Target, a class I adenylate-forming enzyme family protein from Pseudomonadota (possibly a single domain of it): MDANGLLHLRDRTSDMIISGGYNVYPREVEDALITHPAVLEVAVVGLPDDKWVEAVTAVVVLRAGQAATDVELIAHVAAGIASYKKPHRIVFAEAIPKTAVGKLDRKRLKAQLLV

Starting binder, a 126-residue nanobody: DVQLVESGGGLVQAGGSLRVSCAASGRTFSVNLMGWFRQAPGKEREFVAAIRKLNDKTYYADSVKGRFTISRDSAKNTVYLQMNSLKPEDTAVYYCAASTDLDIRLYGRPSKYSYWGQGTQVTVSS

In silico complex, binder last:
Amino acid sequence: MDANGLLHLRDRTSDMIISGGYNVYPREVEDALITHPAVLEVAVVGLPDDKWVEAVTAVVVLRAGQAATDVELIAHVAAGIASYKKPHRIVFAEAIPKTAVGKLDRKRLKAQLLV
Amino acid sequence: DVQLVESGGGLVQAGGSLRVSCAASGRTFSVNLMGWFRQAPGKEREFVAAIRKLNDKTYYADSVKGRFTISRDSAKNTVYLQMNSLKPEDTAVYYCAASTDLDIRLYGRPSKYSYWGQGTQVTVSS
């Protein structure tokens, strides 16, 4: 396994958010949010927080002409998975940064949010 | 779309204080950065202050640091600029501006902001 290296890449642990003593995986929260009819794109990151150590933060792009409140989207996740996995806040955006190959770029997104 | 309305401008003596307000309406949930710019006659519009919605982090032009304070009231979708120790050089039309961009690195550039108010006059007399 160590010779193969790829199975020990930190893709799972580098994505994981530790919030209030719980492990929260961005993809699980993203998958819950994308089922909301107003949501076009979503990316979930952990940001430093005094209360939670990391706050689960969902960056959401809404479909054109659609509306949803942060309260509505947070409740949508809480109803669909576990309450401790719900975002602590929603940040609405017109676009989420992408890598050169068109994938969501959480590293760049997190860096933009920390400025 | 976002509409911005400034208020609170007026005439004040040097050394005095004034607070201007900017009320936002419309699709305000998409606003990530709000700022104040000012323009004196014959000069280009210059950055004064900005506040980030996400964390209330604030940014100031060097010429106003220590004298001006930007703040916001999320419940009212309103941003304030408290201007203390005013000088005649602070005389300008003060414009509220808003950006929906997540990338706030260029917060001091007017081109960063897609939405603008009509401005409020601040006049500081000697």
């Amino acid at each position: 396994m160590d010779a193969n290296g790829l199975l020990h890449l930190r893709d799972r642990t580098s994505d994981m958010i530790i919030s209030g003593g719980y492990n929260v995986y961005p993809r699980e929260v993203e998958d819950a949010l994308i089922t909301h009819p107003a949501v076009l794109e979503v990316a979930v990151v952990g940001l430093p927080d005094d209360k939670w150590v990391e706050a689960v933060t969902a960056v959401v792009v809404l479909r054109a002409g659609q509306a949803a409140t942060d309260v509505e989207l947070i409740a949508h996740v809480a109803a669909g998975i576990a309450s401790y996995k719900k975002p602590h806040r929603i940040v609405f955006a017109e676009a989420i940064p992408k890598t050169a190959v068109g994938k969501l770029d959480r590293k760049r997104l997190k860096a933009q949010l920390l400025v | 779309d976002v509409q911005l309305v400034e208020s609170g401008g007026g005439l004040v003596q040097a050394g005095g204080s004034l607070r201007v307000s900017c009320a936002a309406s419309g699709r305000t949930f998409s606003v990530n950065l709000m700022g104040w710019f000012r323009q004196a006659p014959g000069k280009e519009r210059e950055f004064v202050a900005a506040i980030r919605k996400l964390n209330d982090k604030t940014y100031y032009a060097d010429s106003v640091k220590g004298r001006f304070t930007i703040s916001r009231d999320s419940a009212k979708n309103t941003v304030y600029l408290q201007m203390n120790s005013l000088k005649p050089e602070d005389t300008a039309v003060y414009y509220c501006a808003a950006s929906t961009d997540l990338d706030i690195r260029l917060y001091g550039r007017p081109s960063k902001y897609s939405y603008w108010g009509q401005g409020t006059q601040v006049t500081v007399s000697s």

Numbering runs sequentially along each chain, without an antibody scheme. The target site combines strand residues Leu47, Val59, Leu62, Arg89, Val91 and Phe92, a loop from Ala93 to Pro97, and a helix bearing Leu109, Gln112, Leu113 and Leu114 that leads into the final residue, Val115. All structures and binding changes here are computed, and none has been checked by experiment.

The first candidate combines Ser30Val in CDR1 with Thr100Ala in CDR3. The serine grazes target Phe92 and Glu94, the threonine only Glu94. Predicted binding is about the same, so the starting design remains the running best. Ala100 settles against Glu94 and binder Tyr115 hydrogen-bonds to it, to no net benefit.

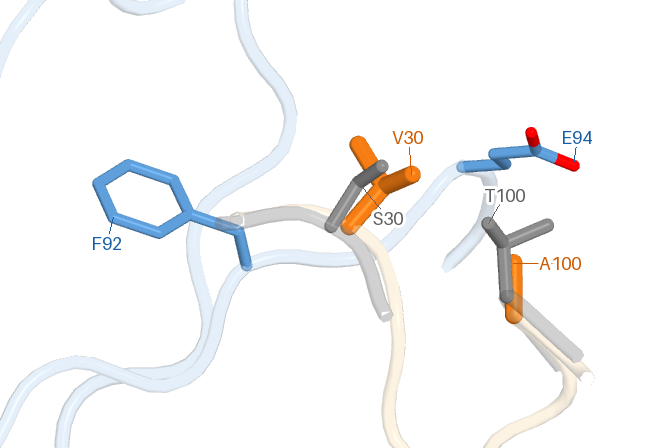
Ser30Val and Thr100Ala beside target Phe92 and Glu94, with old side chains gray, new ones orange and target residues blue. In every panel, a dashed line is a polar contact in that particular model; only those that persist from model to model count as bonds in the text.

Next come Arg52Phe in CDR2 and Asp103Ser in CDR3. The arginine hydrogen-bonds to the backbone of target Gln112, Leu113 and Val115, while the aspartate rests against Gln112. Predicted binding is far weaker, and the nanobody cannot be placed reliably. Phenylalanine cannot donate hydrogen bonds to the carbonyls at a helix end, a plausible cause, though either edit could contribute.

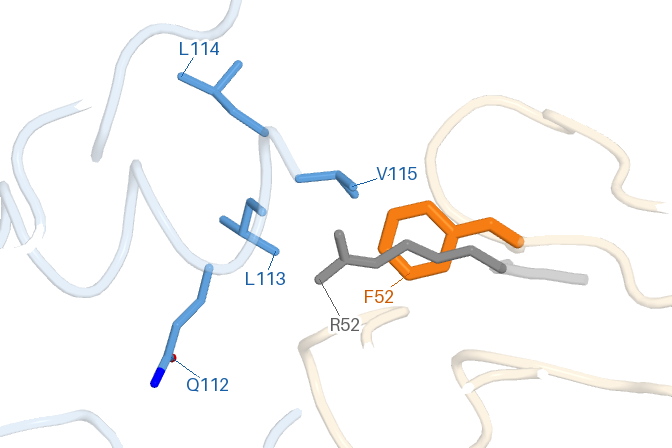
Arg52Phe near target Gln112, Leu113, Leu114 and Val115.

Leu102Phe enlarges a CDR3 side chain lying against target Ala93. This weakens predicted binding. The ring meets target Leu109, Gln112 and Leu113 instead, which suggests it is too bulky for the leucine's spot.

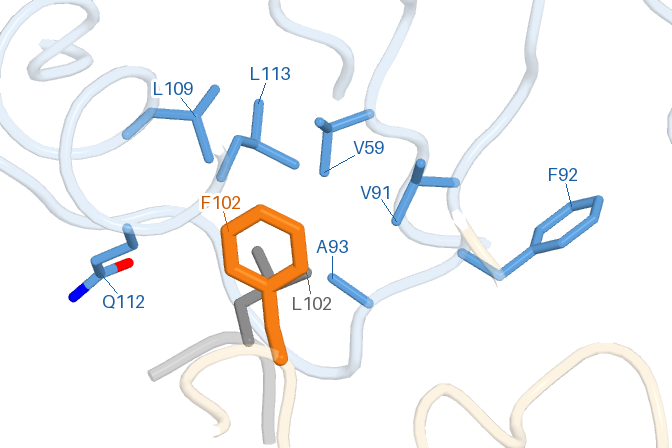
Leu102Phe among target Ala93, Leu109, Gln112 and Leu113.

Leu54Met and Tyr59Ile both alter CDR2, where the leucine touches target Leu47, Arg89 and Leu113 and the tyrosine hydrogen-bonds to the target's Val115 backbone. Predicted binding is stronger, and the pair enters the running best. Met54 additionally reaches Val91 and makes a backbone hydrogen bond to Arg89. Ile59 loses contact, but binder Lys57 now bonds to the Val115 backbone. Better filling of the hydrophobic patch is a likely reason, although neither edit is tested alone.

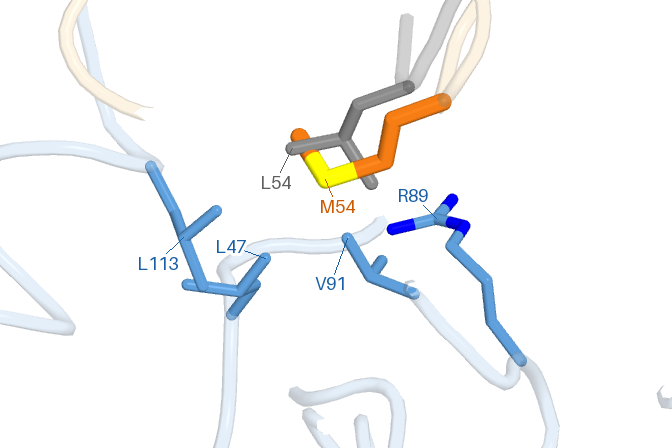
Leu54Met with target Leu47, Arg89, Val91 and Leu113.

Asp103Ile and Arg105Phe replace CDR3 residues that touch target Gln112 and Val115, respectively. The candidate is predicted to bind far more weakly. No dependable pose emerges, so the contacts cannot say why swapping these charges for hydrophobic groups costs so much.

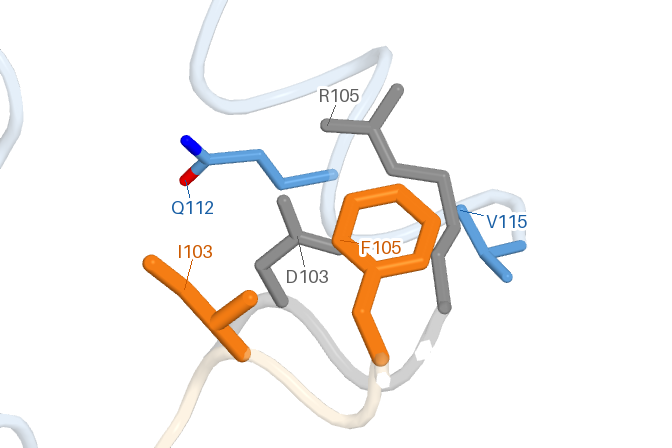
Asp103Ile and Arg105Phe near target Gln112 and Val115.

Asn32Phe, at a CDR1 position brushing target Val91 and Phe92, comes with Asp103Ser beside target Gln112. Predicted binding drops sharply. Phe32 reaches target Val91 and Leu113 and Ser103 still meets Gln112, but binder Arg105 leaves Val115. The ring may crowd the interface, or the aspartate may be missed.

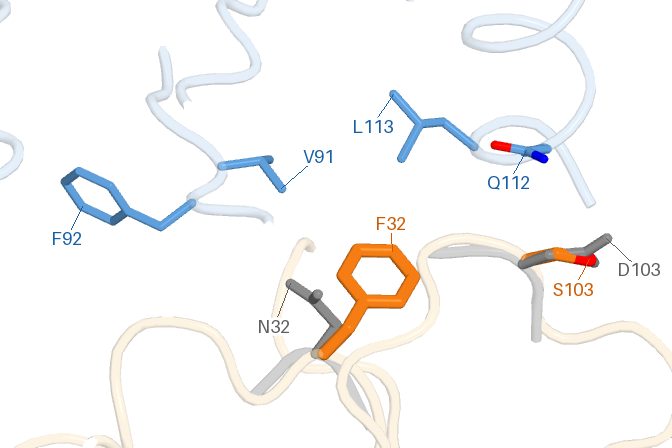
Asn32Phe and Asp103Ser with target Val91, Phe92, Gln112 and Leu113.

Asn55Ser changes a CDR2 residue with no lasting target contact. Predicted binding is weaker. The serine makes no contact either, but binder Lys57 loses its bond to target Val115, so the asparagine may help shape the loop.

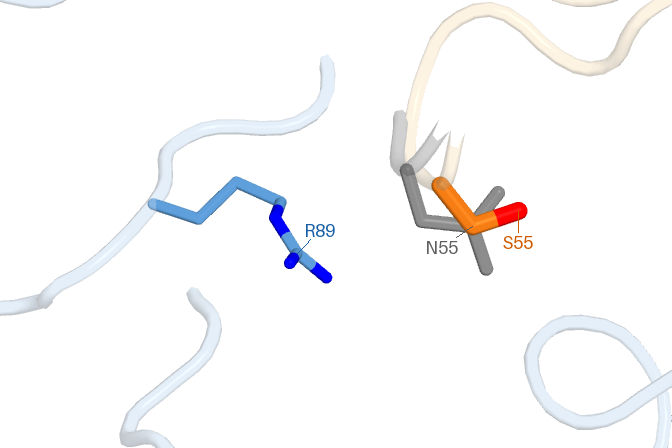
Asn55Ser near target Arg89.

Met54Glu and Lys57Glu put acids in place of the methionine on the target's hydrophobic patch and the lysine bonded to target Val115. The result is much weaker predicted binding, with no trustworthy pose. Burying a carboxylate is costly, and glutamate cannot replace lysine as a hydrogen-bond donor, so both edits are suspect.

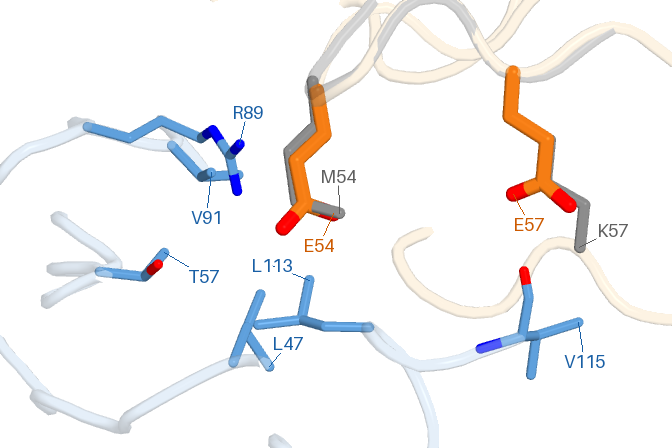
Met54Glu and Lys57Glu, laid onto the earlier design's pose, with target Leu47, Arg89, Val91, Leu113 and Val115.

Asn32Arg alters the light contact with target Val91 and Phe92, and Asn55Pro the CDR2 residue that stays off the target. Predicted binding is far weaker, and the complex is too uncertain to interpret. The arginine might not fit, or the proline might distort the loop.

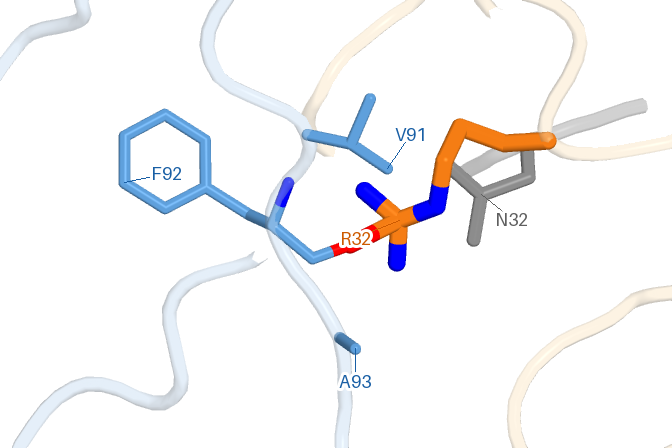
Asn32Arg near target Val91, Phe92 and Ala93.

Leu102Val shortens the side chain against target Ala93. Predicted binding holds about level, and the running best keeps its leucine. Valine preserves the contact, so a smaller aliphatic group seems sufficient.

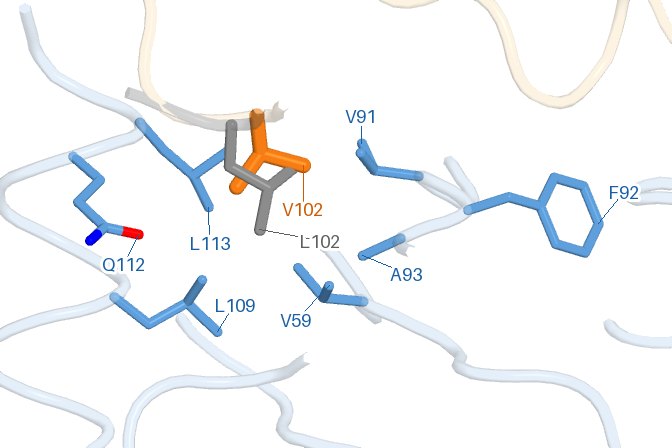
Leu102Val with target Val59, Val91, Ala93 and Leu113.

Ser30Lys replaces a serine now hydrogen-bonded to target Glu94, while Met54Glu replaces the methionine against target Leu47, Arg89, Val91 and Leu113. Together they make predicted binding much weaker. Glu54 forms a salt bridge with Arg89 but leaves both leucines, and Lys30 only skims Phe92. Binder Leu102 gains target Val59, while binder Arg52 and Lys57 lose hydrogen bonds at the helix end. The ion pair apparently cannot repay these losses.

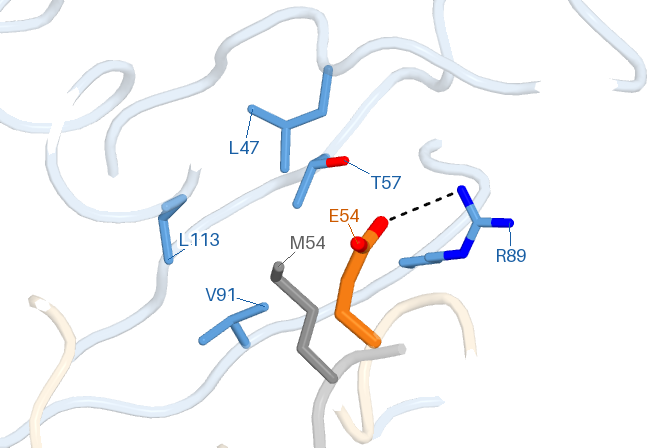
Met54Glu with target Leu47, Arg89, Val91 and Leu113.

Met54Phe offers an aromatic ring to the same target patch that methionine covers. Predicted binding is stronger, and this becomes the running best. Phe54 keeps the methionine's partners and backbone hydrogen bond, and binder Ser30 now nestles against target Glu94. A broad, rigid ring probably fills the patch better than a flexible chain.

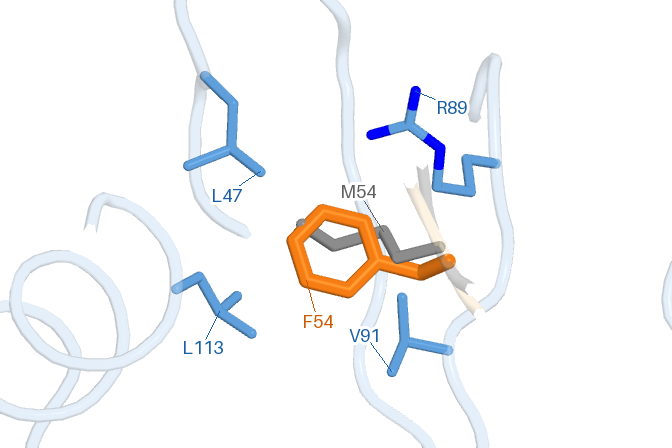
Met54Phe against target Leu47, Arg89, Val91 and Leu113.

Phe29Met, at a CDR1 position against target Leu62 and Phe92, is paired with Leu102Val beside target Ala93. Little changes in predicted binding, and neither edit is kept. Met29 retains both partners, Val102 makes only glancing contacts, and binder Thr100 takes over from Ser30 in bonding to target Glu94, perhaps an even trade.

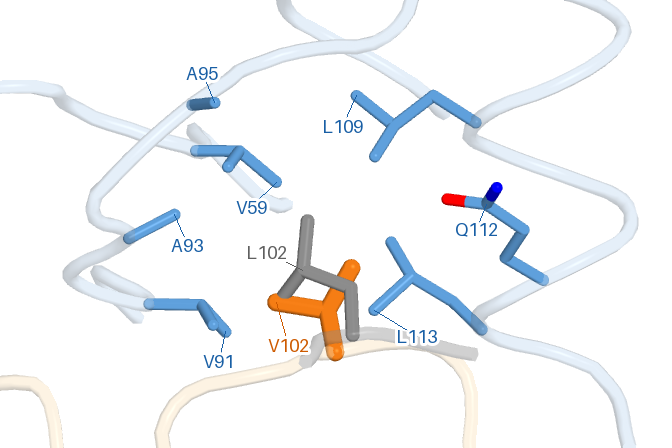
Leu102Val among target Val91, Ala93, Leu109, Gln112 and Leu113.

Phe29Ser removes the ring touching target Leu62 and Phe92, and Ser111Thr alters a CDR3 residue away from the target. Predicted binding is essentially unchanged, as is the running best. Ser29 keeps only Phe92, Thr111 touches nothing, and binder Ser30 loses its bond to target Glu94. The ring appears dispensable.

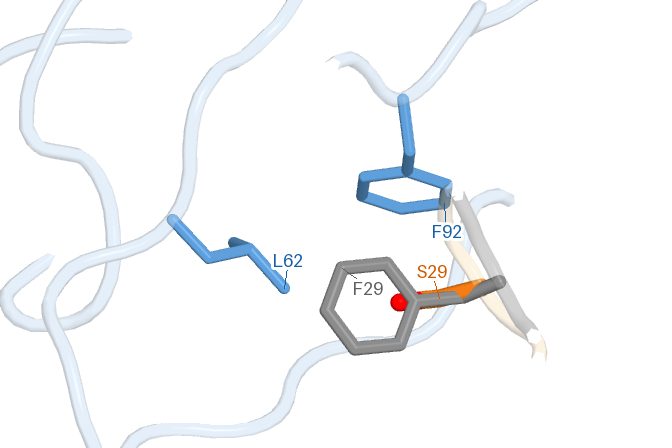
Phe29Ser beside target Leu62 and Phe92.

Asn32Asp and Asp103Glu change residues that respectively graze target Val91 to Ala93 and lean on target Gln112. Here predicted binding weakens. Asp32 loses contact, Glu103 stays on Gln112, and binder Leu102 gains target Leu113, while binder Arg52 loses its packing on Leu113 and its bond to Val115. An acid may be a poor partner for the strand's carbonyls, though the edits cannot be separated.

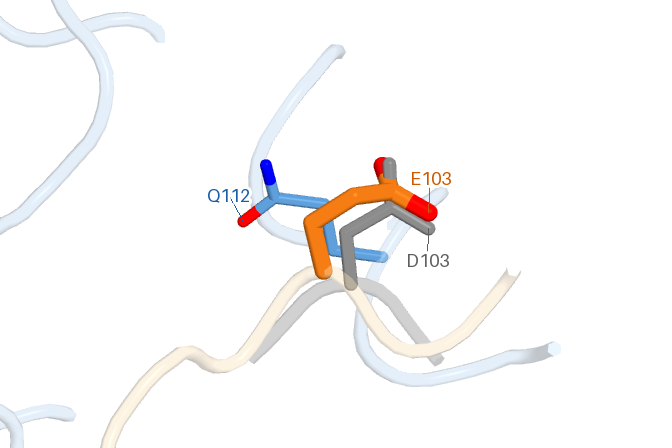
Asp103Glu beside target Gln112.

Asn32Gln lengthens the amide grazing target Val91 to Ala93, and Ile59Tyr restores the original residue where isoleucine makes no steady contact. Predicted binding strengthens, and both edits join the running best. Gln32 hydrogen-bonds to the backbone of target Phe92, and Tyr59 to that of Val115. Binder Thr100 also bonds to target Glu94, while Ser30 packs less against it and Arg52 releases Val115. Either new backbone bond could explain the gain.

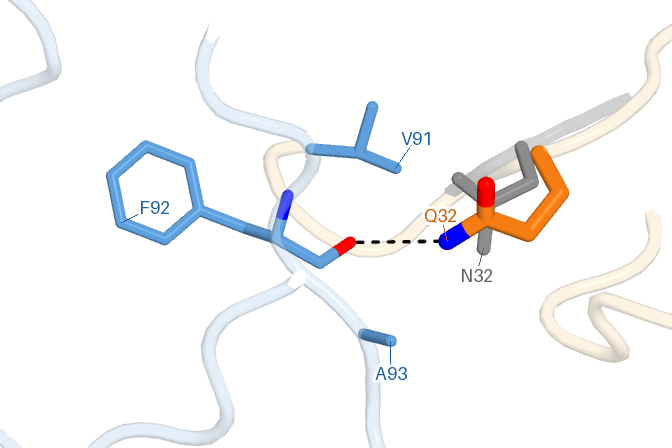
Asn32Gln with target Val91, Phe92 and Ala93.

Phe54Ala strips the ring from the target's hydrophobic patch, and Leu102Glu puts a charge against target Ala93. Predicted binding is far weaker, with no convincing placement of the nanobody. Both edits remove nonpolar contact, which probably matters.

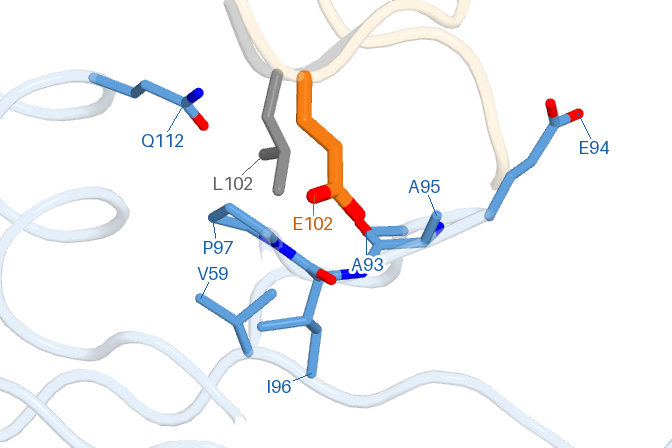
Leu102Glu, laid onto the earlier design's pose, near target Val59, Ala93, Glu94 and Gln112.

Phe54Lys and Tyr59Arg replace the ring on that patch and the tyrosine bonded to target Val115. The candidate's predicted binding is much weaker. Lys54 touches and hydrogen-bonds to target Leu113 but abandons Leu47, Arg89 and Val91, and Arg59 scarcely reaches Val115. Binder Arg52 regains its Val115 bond, while Lys57 and Ser30 lose contacts. Leaving the patch uncovered is likely part of the cost.

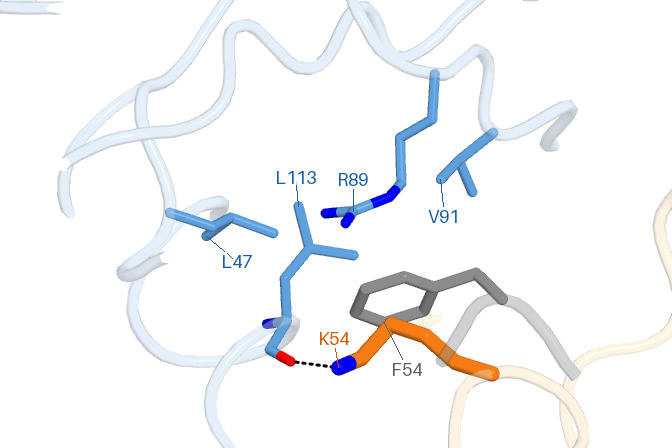
Phe54Lys with target Leu47, Arg89, Val91 and Leu113.

The best design overall differs from the start by Asn32Gln and Leu54Phe. Its predicted binding is far stronger, and its interface is modelled with confidence.

Final sequence: DVQLVESGGGLVQAGGSLRVSCAASGRTFSVQLMGWFRQAPGKEREFVAAIRKFNDKTYYADSVKGRFTISRDSAKNTVYLQMNSLKPEDTAVYYCAASTDLDIRLYGRPSKYSYWGQGTQVTVSS

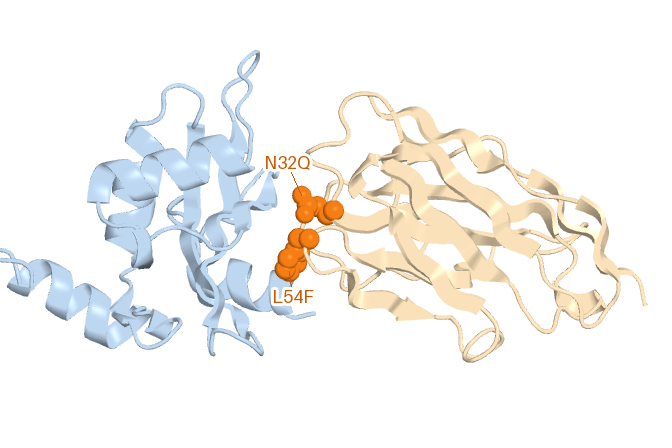
The whole final complex, with the target pale blue, the binder pale orange and side chains that differ from the start as orange spheres.

The predictions favor a large hydrophobic side chain at binder position 54, with phenylalanine the best of those tried, covering target Leu47, Arg89, Val91 and Leu113. Around it they favor hydrogen-bond donors facing the target's backbone: binder Gln32 to Phe92, Arg52 to Gln112 and Leu113, and Tyr59 to Val115, though none of these is tested alone. Binder position 102 suits leucine or valine, Asn55 is worth keeping despite making no steady contact, and positions 29, 30 and 100 look more forgiving.

The predictions argue against a ring at binder position 102. They also disfavor charge at 54, even with a salt bridge available, bulky or charged residues at 32, and replacing Asp103, although those warnings all rest on paired edits.